The target is a CBS domain-containing protein from Thermococci, possibly just one domain of it: MRVMDMKAPIKVYMTKKLLGVKPSTSVQEASRLMMEFDVGSLVVINDDGNVVGFFTKSDIIRRVIVPGLPYDIPVERIMTRNLITANVNTPLGEVLRKMAEHRIKHILIEEEGKIVGIFTLSDLLEASRRRLETAISAE

The starting design is a minibinder of 69 residues: SMSPRMQKLAQEYKDIFVSLVDILDDEGVLDVTVDIVIVDGQVILDVRIFKRKDKEEQVILVNVVDPNE

This is the structural model for those sequences.
Amino acid sequence: MRVMDMKAPIKVYMTKKLLGVKPSTSVQEASRLMMEFDVGSLVVINDDGNVVGFFTKSDIIRRVIVPGLPYDIPVERIMTRNLITANVNTPLGEVLRKMAEHRIKHILIEEEGKIVGIFTLSDLLEASRRRLETAISAE
Amino acid sequence: SMSPRMQKLAQEYKDIFVSLVDILDDEGVLDVTVDIVIVDGQVILDVRIFKRKDKEEQVILVNVVDPNE
């Protein structure tokens, strides 16, 4: 069981480890990496180390599978470029509201213009489950 | 014992979780319930999330704090 503070900054709850690929990475290779590392999204990082894009498993379905595009196209062709972000100090409640308004399950977290983490609704669900199991074990 | 300001804040937070329900449906969520509970003078939202097939319950407690305190 986990107590969440809607006024706490999102950096308290975010995942700091981002898995990224280059813009030239094929959709097929990106999909393989998503399976291997069990992640629902990837950031796209250019040679300068900047995050230039973002996409999810759902984006692959909508932008590659449904239109019948080849799997060897680069992810830069289908990635989201207009990133929806929140600052590391944004309260959790405001992040959740923004995710609901944009109907997104993944939001990138920035500090001083750089992407430093990600917050997902799946992380919200998994964190509450892990907290409960940990509390039982500590008894 | 809950002030009108705390009632409004608790309702606003409850509305946020309710608005997420449609998005969570893709995660296999069957139902979401939100109850307002007072524990040791603190207002808590008790958010319970029920997953399809597994009948597994996820519990999220949300501390509601008056911004003037």

The site has two parts. The binder's first helix lies against a largely nonpolar helical surface formed by target L96, A100, L121 and L125, with the target's positively charged R97, R103 and K105 along its rim. The binder's third strand runs beside the target's N-terminal segment, M1 to M6, and pairs with it through backbone hydrogen bonds. Every structure and outcome here is a computer prediction, and nothing has been measured in a laboratory.

Each mutant is compared with its parent, the best design up to that point.

What happens with Q58→M, in the binder's third strand? The glutamine hydrogen bonds to target S128 and to the backbone of R129, and also leans against R129. The mutant ranks about level with the parent and is set aside. Methionine gives up the hydrogen bonds and rests against target L125 and R129, so nonpolar contact may roughly make up for the polar contact lost.

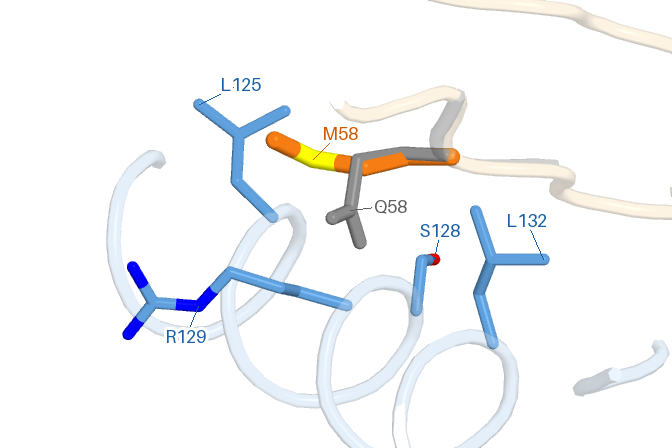
Q58→M is shown with target L125, S128, R129 and L132, with the old side chain in gray, the new one in orange and target residues in blue. Dashes in these pictures mark polar contacts in a single prediction; the text follows the consensus of the predictions, so the two can differ.

How does Y13→L fare in the binder's first helix, where the tyrosine lies against target M6? This mutant is predicted to bind more weakly. It cannot be placed reliably on the target, so its new contacts are unknown. A plausible reading is that the broad aromatic ring meets the methionine in a way the shorter leucine cannot.

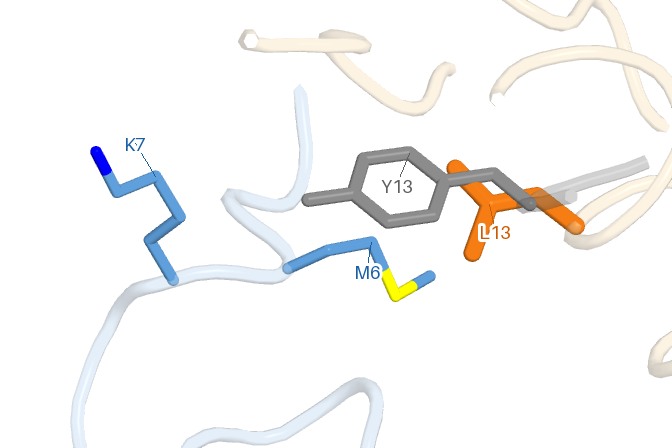
Y13→L is shown with target M6 and K7.

What about Q58→T, which again replaces the glutamine bonded to target S128 and R129? Computed binding goes up sharply, and this mutant becomes the parent. Threonine touches target L125, and farther along the strand binder N63 gains a backbone hydrogen bond with target M6. Threonine is short and branches at its beta carbon, a shape that favors strands. Since methionine also reaches L125 without any benefit, the gain probably comes from a better-seated strand more than from that contact.

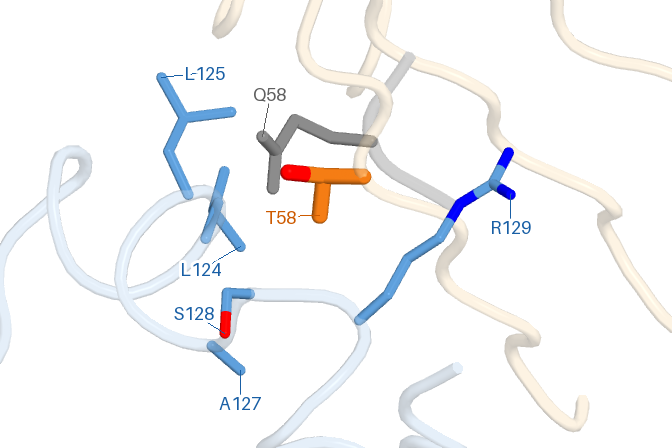
Q58→T appears beside target L124, L125, A127, S128 and R129.

What does L24→F do? This leucine of the binder's helix nestles against target L121 and L125. The mutant ranks far lower, and the prediction settles on no dependable arrangement of the two proteins. Both side chains are hydrophobic, so shape is the likely problem: a rigid ring may not fit where leucine meets two other leucines.

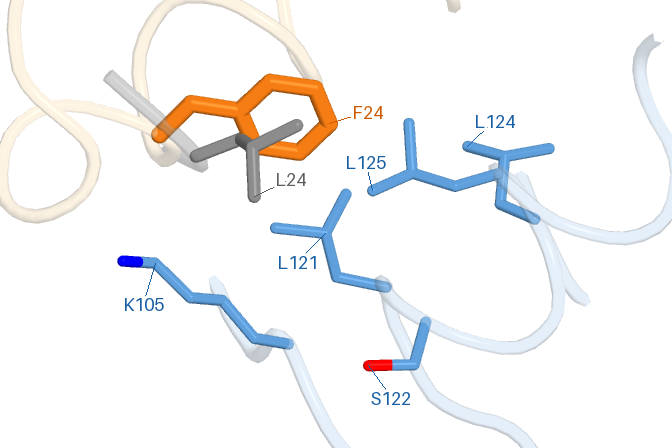
L24→F is drawn among target K105, L121, S122, L124 and L125.

And F17→V, on the same helix, where the parent's ring contacts target L96 and L124? The mutation is expected to hurt a great deal. Valine keeps no consistent contact with the target. It is probably too short to reach these leucines, leaving a gap in the nonpolar interface, and it is also less suited to a helix.

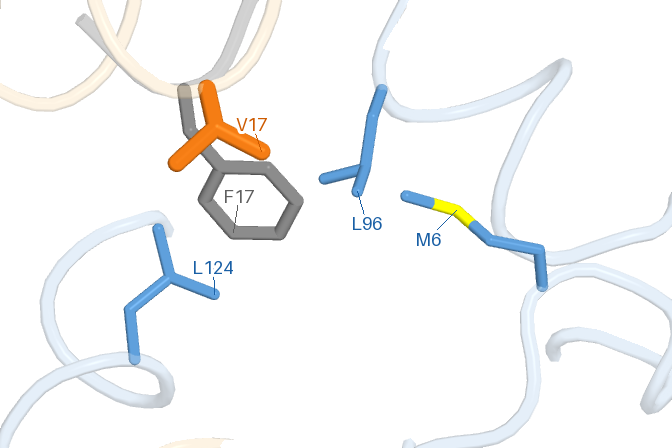
F17→V is shown with target M6, L96 and L124.

How does the design respond to I16→Y? The isoleucine, also in the binder's helix, sits against target L96 and R97. Computed binding drops steeply, and there is no trustworthy placement from which to read new contacts. Tyrosine is longer and ends in a polar hydroxyl, so it may crowd a spot that suits a compact aliphatic group.

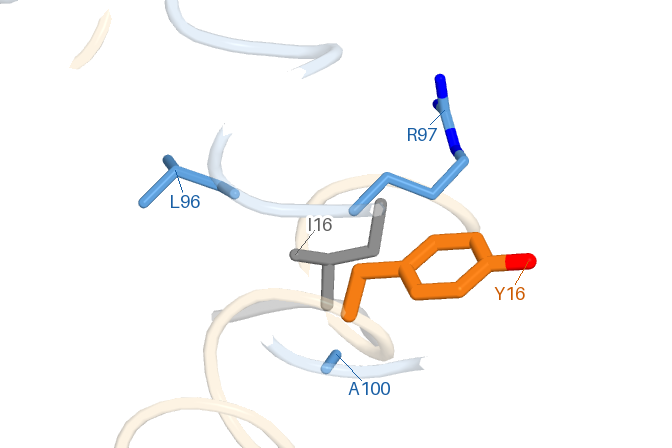
I16→Y is shown next to target L96, R97 and A100.

What follows from L20→K? Here the binder's helix sets a leucine among target L96, M99, A100 and L121. The mutant is predicted to bind much more weakly, and its position on the target is uncertain. Lysine would bring a charge into wholly nonpolar surroundings, and the cost of stripping water from that charge, with no partner to offset it, is the likely cause.

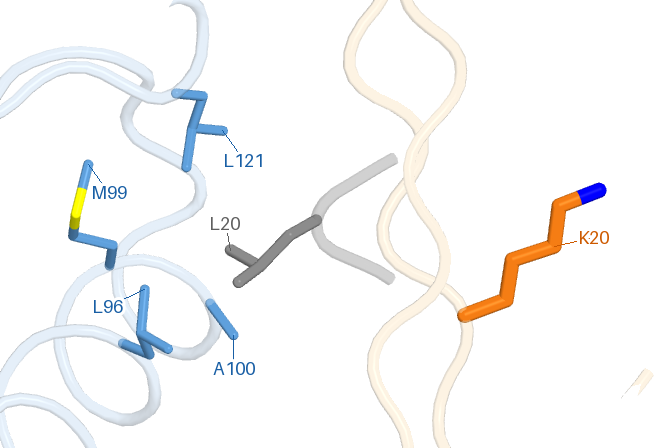
L20→K is laid onto the parent's pose, with target L96, M99, A100 and L121.

What should we expect of K51→N, in the binder's second strand, where the parent's lysine has no lasting contact with the target? The mutant ranks higher and is the new parent, now carrying Q58→T + K51→N. Asparagine makes no lasting contact either, though the backbone of binder V59 gains a hydrogen bond to target S128. In the starting design K51 lies near target R129, so removing a like charge may help, but the direct contacts do not explain the result.

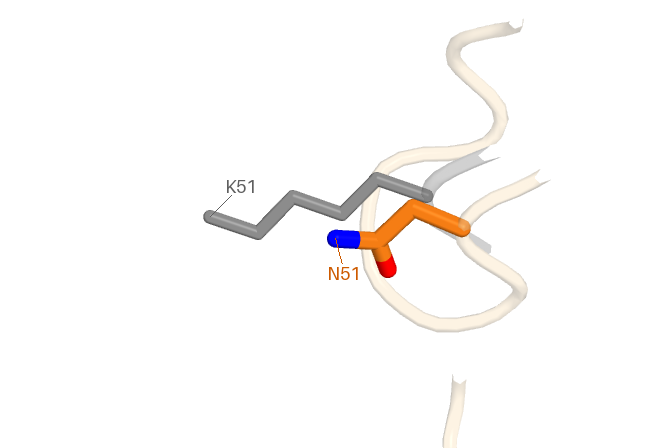
K51→N is shown with no target residue close enough to be drawn.

Where does T58→L land, replacing the strand threonine that touches target L125? It ranks lower, so threonine stays. Leucine keeps the L125 contact and also reaches target R129. Glutamine, methionine and leucine all extend to R129, all lack a beta branch, and all trail threonine, which suggests that a short, strand-favoring residue matters more here than extra reach.

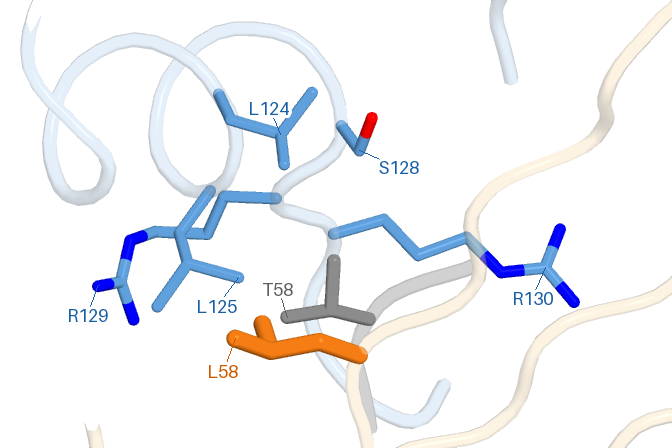
T58→L appears with target L124, L125, S128, R129 and R130.

What if the mutation is L20→F, putting a ring where the binder's leucine meets target L96, M99, A100 and L121? Computed binding goes far down. Phenylalanine still touches L96, A100 and L121 but misses M99. Its neighbors shift too: binder I16 trades target L96 for A100, binder F17 loses target M6, and binder Y13 gains hydrogen bonds to target R97 and the backbone of G93. The larger ring seems to push the helix out of its close fit, at a cost the new bonds do not repay.

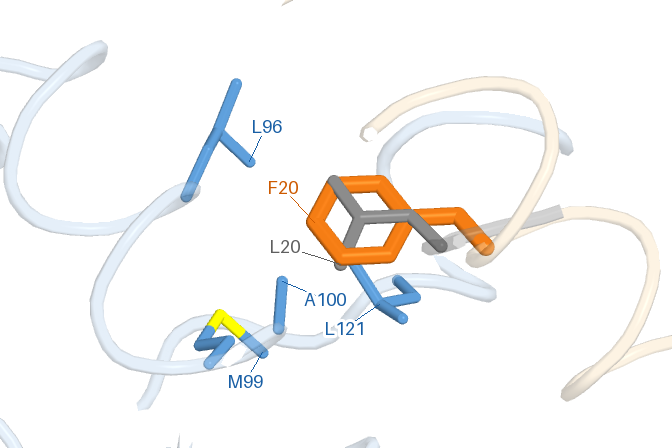
L20→F is drawn among target L96, M99, A100 and L121.

How does L20→M compare, with a flexible nonpolar chain replacing the leucine in that same pocket? It also ranks far below the parent. Methionine contacts target L121 and L124 while letting go of L96, M99 and A100, and binder Y13 loses touch with target G93. The unbranched chain apparently settles toward one side of a pocket that leucine spans.

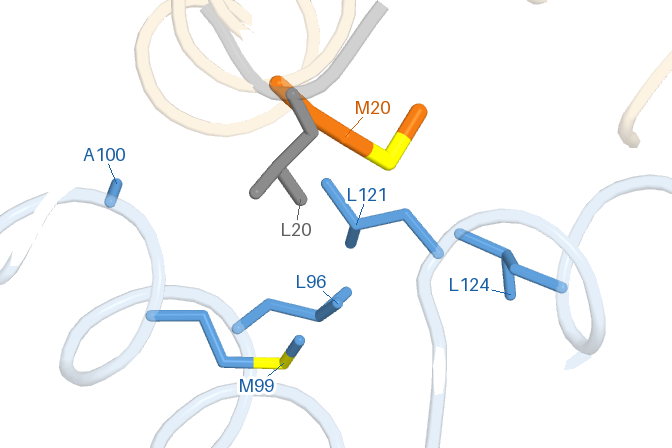
L20→M is shown with target L96, M99, A100, L121 and L124.

What comes of N63→K, in the binder's third strand, where the asparagine's backbone hydrogen bonds to the backbone of target M4 and M6? Predicted binding is essentially unchanged, and the parent is kept. Lysine makes the same bonds. Because they belong to the main chain, the identity of the side chain probably matters little so long as the strand holds its shape.

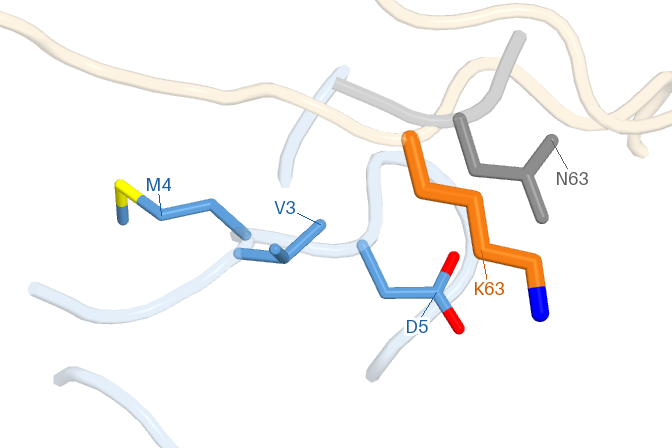
N63→K appears beside target V3, M4 and D5.

What about L20→V, a smaller branched residue in place of the leucine that touches target L96, M99, A100 and L121? The mutant is predicted to bind more weakly. Valine reaches only L121, and binder Y13 again loses target G93. Binder I23 picks up target A100, and binder V59 and L61 form backbone hydrogen bonds with target R2, but these do not make up the difference. Valine likely underfills the pocket, a milder fault than those of the other replacements here.

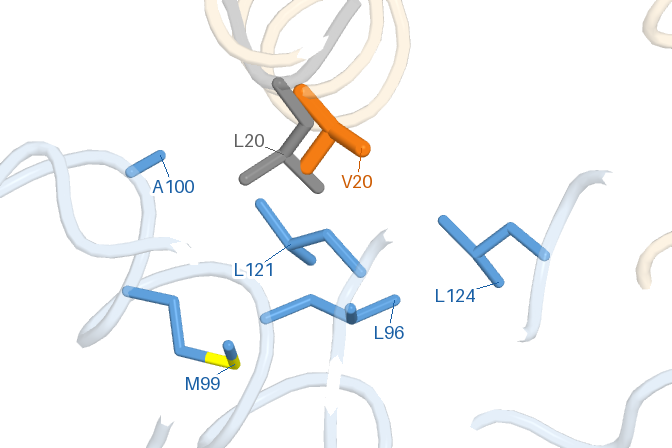
L20→V is drawn with target L96, M99, A100, L121 and L124.

What is the effect of V65→G, late in the binder's third strand, where the valine rests against target K7? This mutant is predicted to bind much more tightly, and it takes over as parent. Glycine only grazes K7, which now forms a salt bridge with binder E69. Meanwhile binder V62 replaces I60 in contact with target M4. Removing the side chain and freeing the backbone may let the binder's tail bring its negative charge to the lysine, so a mutation can act through residues other than itself.

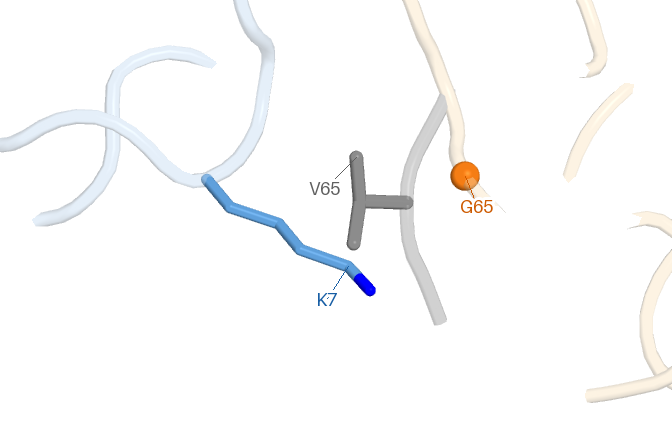
V65→G is shown near target K7, with the old binder laid onto the new pose.

How does V59→R turn out, at a binder strand position that touches target M1? It ranks about the same and is not carried forward. Arginine keeps the M1 contact and its backbone hydrogen bonds to target S128, while binder V62 loses target M4. The hydrocarbon stem of arginine can probably stand in for valine, with the charged tip left in water.

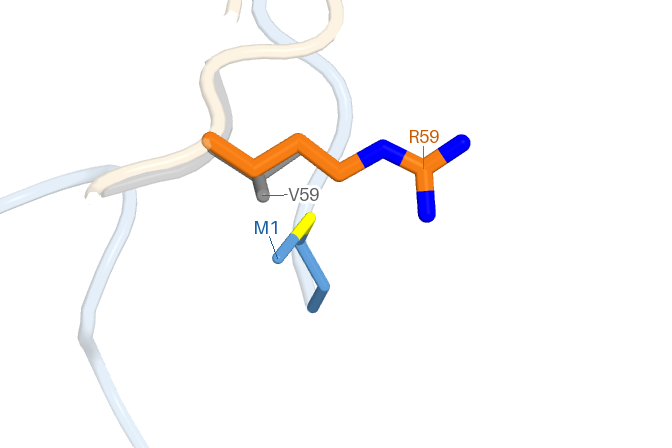
V59→R is shown beside target M1.

What does S19→P do in the binder's helix, where the serine only brushes target A100 and R103? The mutation is expected to hurt. Proline does make contact with A100, but it has no backbone amide hydrogen to donate and tends to bend a helix. Distortion right beside binder L20 probably outweighs the added contact.

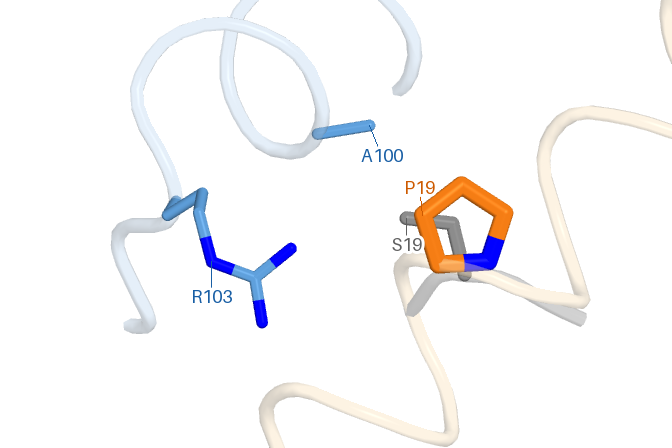
S19→P appears with target A100 and R103.

And L61→D? This leucine in the binder's third strand touches target M1, V3 and I136, and its backbone pairs with target M4. Computed binding hardly moves, and the parent stays. Aspartate loses M1 and I136 but keeps V3 and the backbone bond. As at position 63, main-chain pairing seems to count for more than the side chain, and this spot may be open enough to water to accept a charge.

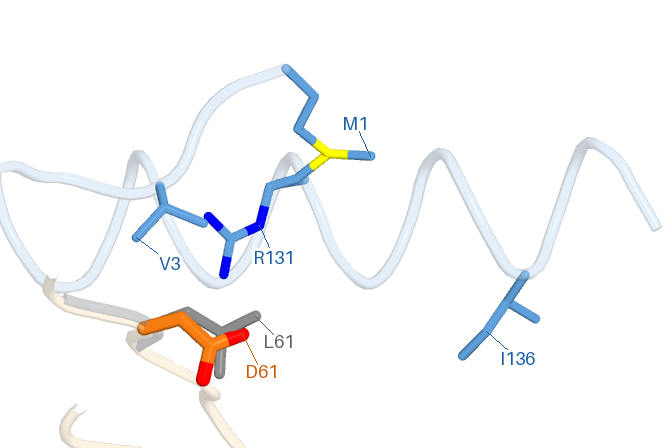
L61→D is drawn with target M1, V3, R131 and I136.

What happens with E69→D, which shortens the binder's terminal glutamate, the salt-bridge partner of target K7? The two designs rank about equally, so glutamate remains. Aspartate forms the same bridge, although binder V62 loses its contact with target M4. The tail is presumably mobile enough to bring either acid to the lysine.

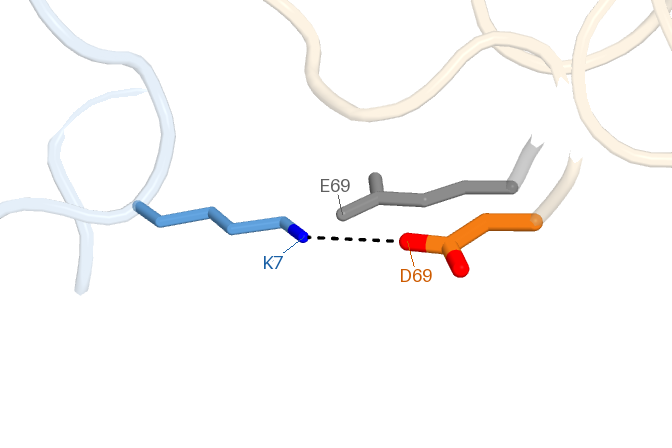
E69→D is shown next to target K7.

The best design of the series carries K51→N + Q58→T + V65→G and ranks far above the start: SMSPRMQKLAQEYKDIFVSLVDILDDEGVLDVTVDIVIVDGQVILDVRIFNRKDKEETVILVNVGDPNE

Its interface is predicted with confidence. The binder's helix covers the target's nonpolar helical surface, bordered by salt bridges from binder E12, D22 and D26 to target R97, R103 and K105, respectively. The third strand pairs with the target's N-terminal segment, binder V39 touches target I136, and binder E69 meets target K7.

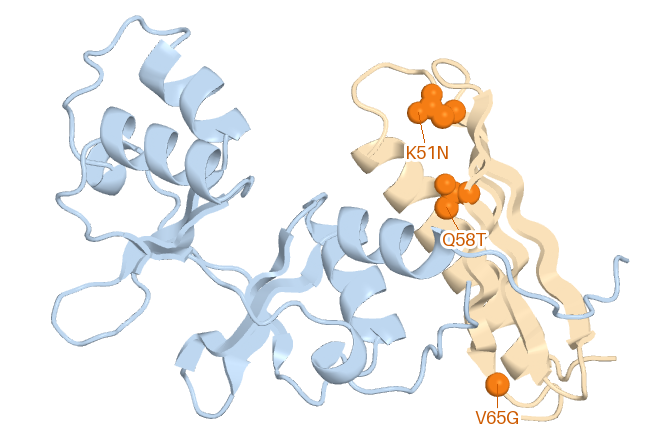
The whole final complex is shown with the target in pale blue, the binder in pale orange and the side chains that differ from the start as orange spheres.

What, then, does this target want from a binder? The predictions favor a helix with a closely fitted hydrophobic face: aromatic rings at binder positions 13 and 17 toward target M6 and L96, a compact isoleucine at 16, and leucines at 20 and 24. At position 20, leucine outranks a charged, a larger, a more flexible and a smaller residue, so hydrophobicity alone appears insufficient. Acidic residues face the target's basic rim in the model, though only binder position 69 is varied, and there either acid serves.

Beside the helix, the predictions favor a strand whose backbone pairs with target M4 and M6, with a short, beta-branched threonine at binder position 58 and glycine at 65, along with asparagine over lysine at 51 in the second strand. Binder positions 59, 61 and 63 each tolerate the charged residue tried. The changes to avoid, by these predictions, are longer side chains at 58, smaller ones in place of the rings at 13 and 17, new rings at 16, 20 or 24, a charge in the pocket around 20, and proline within the helix.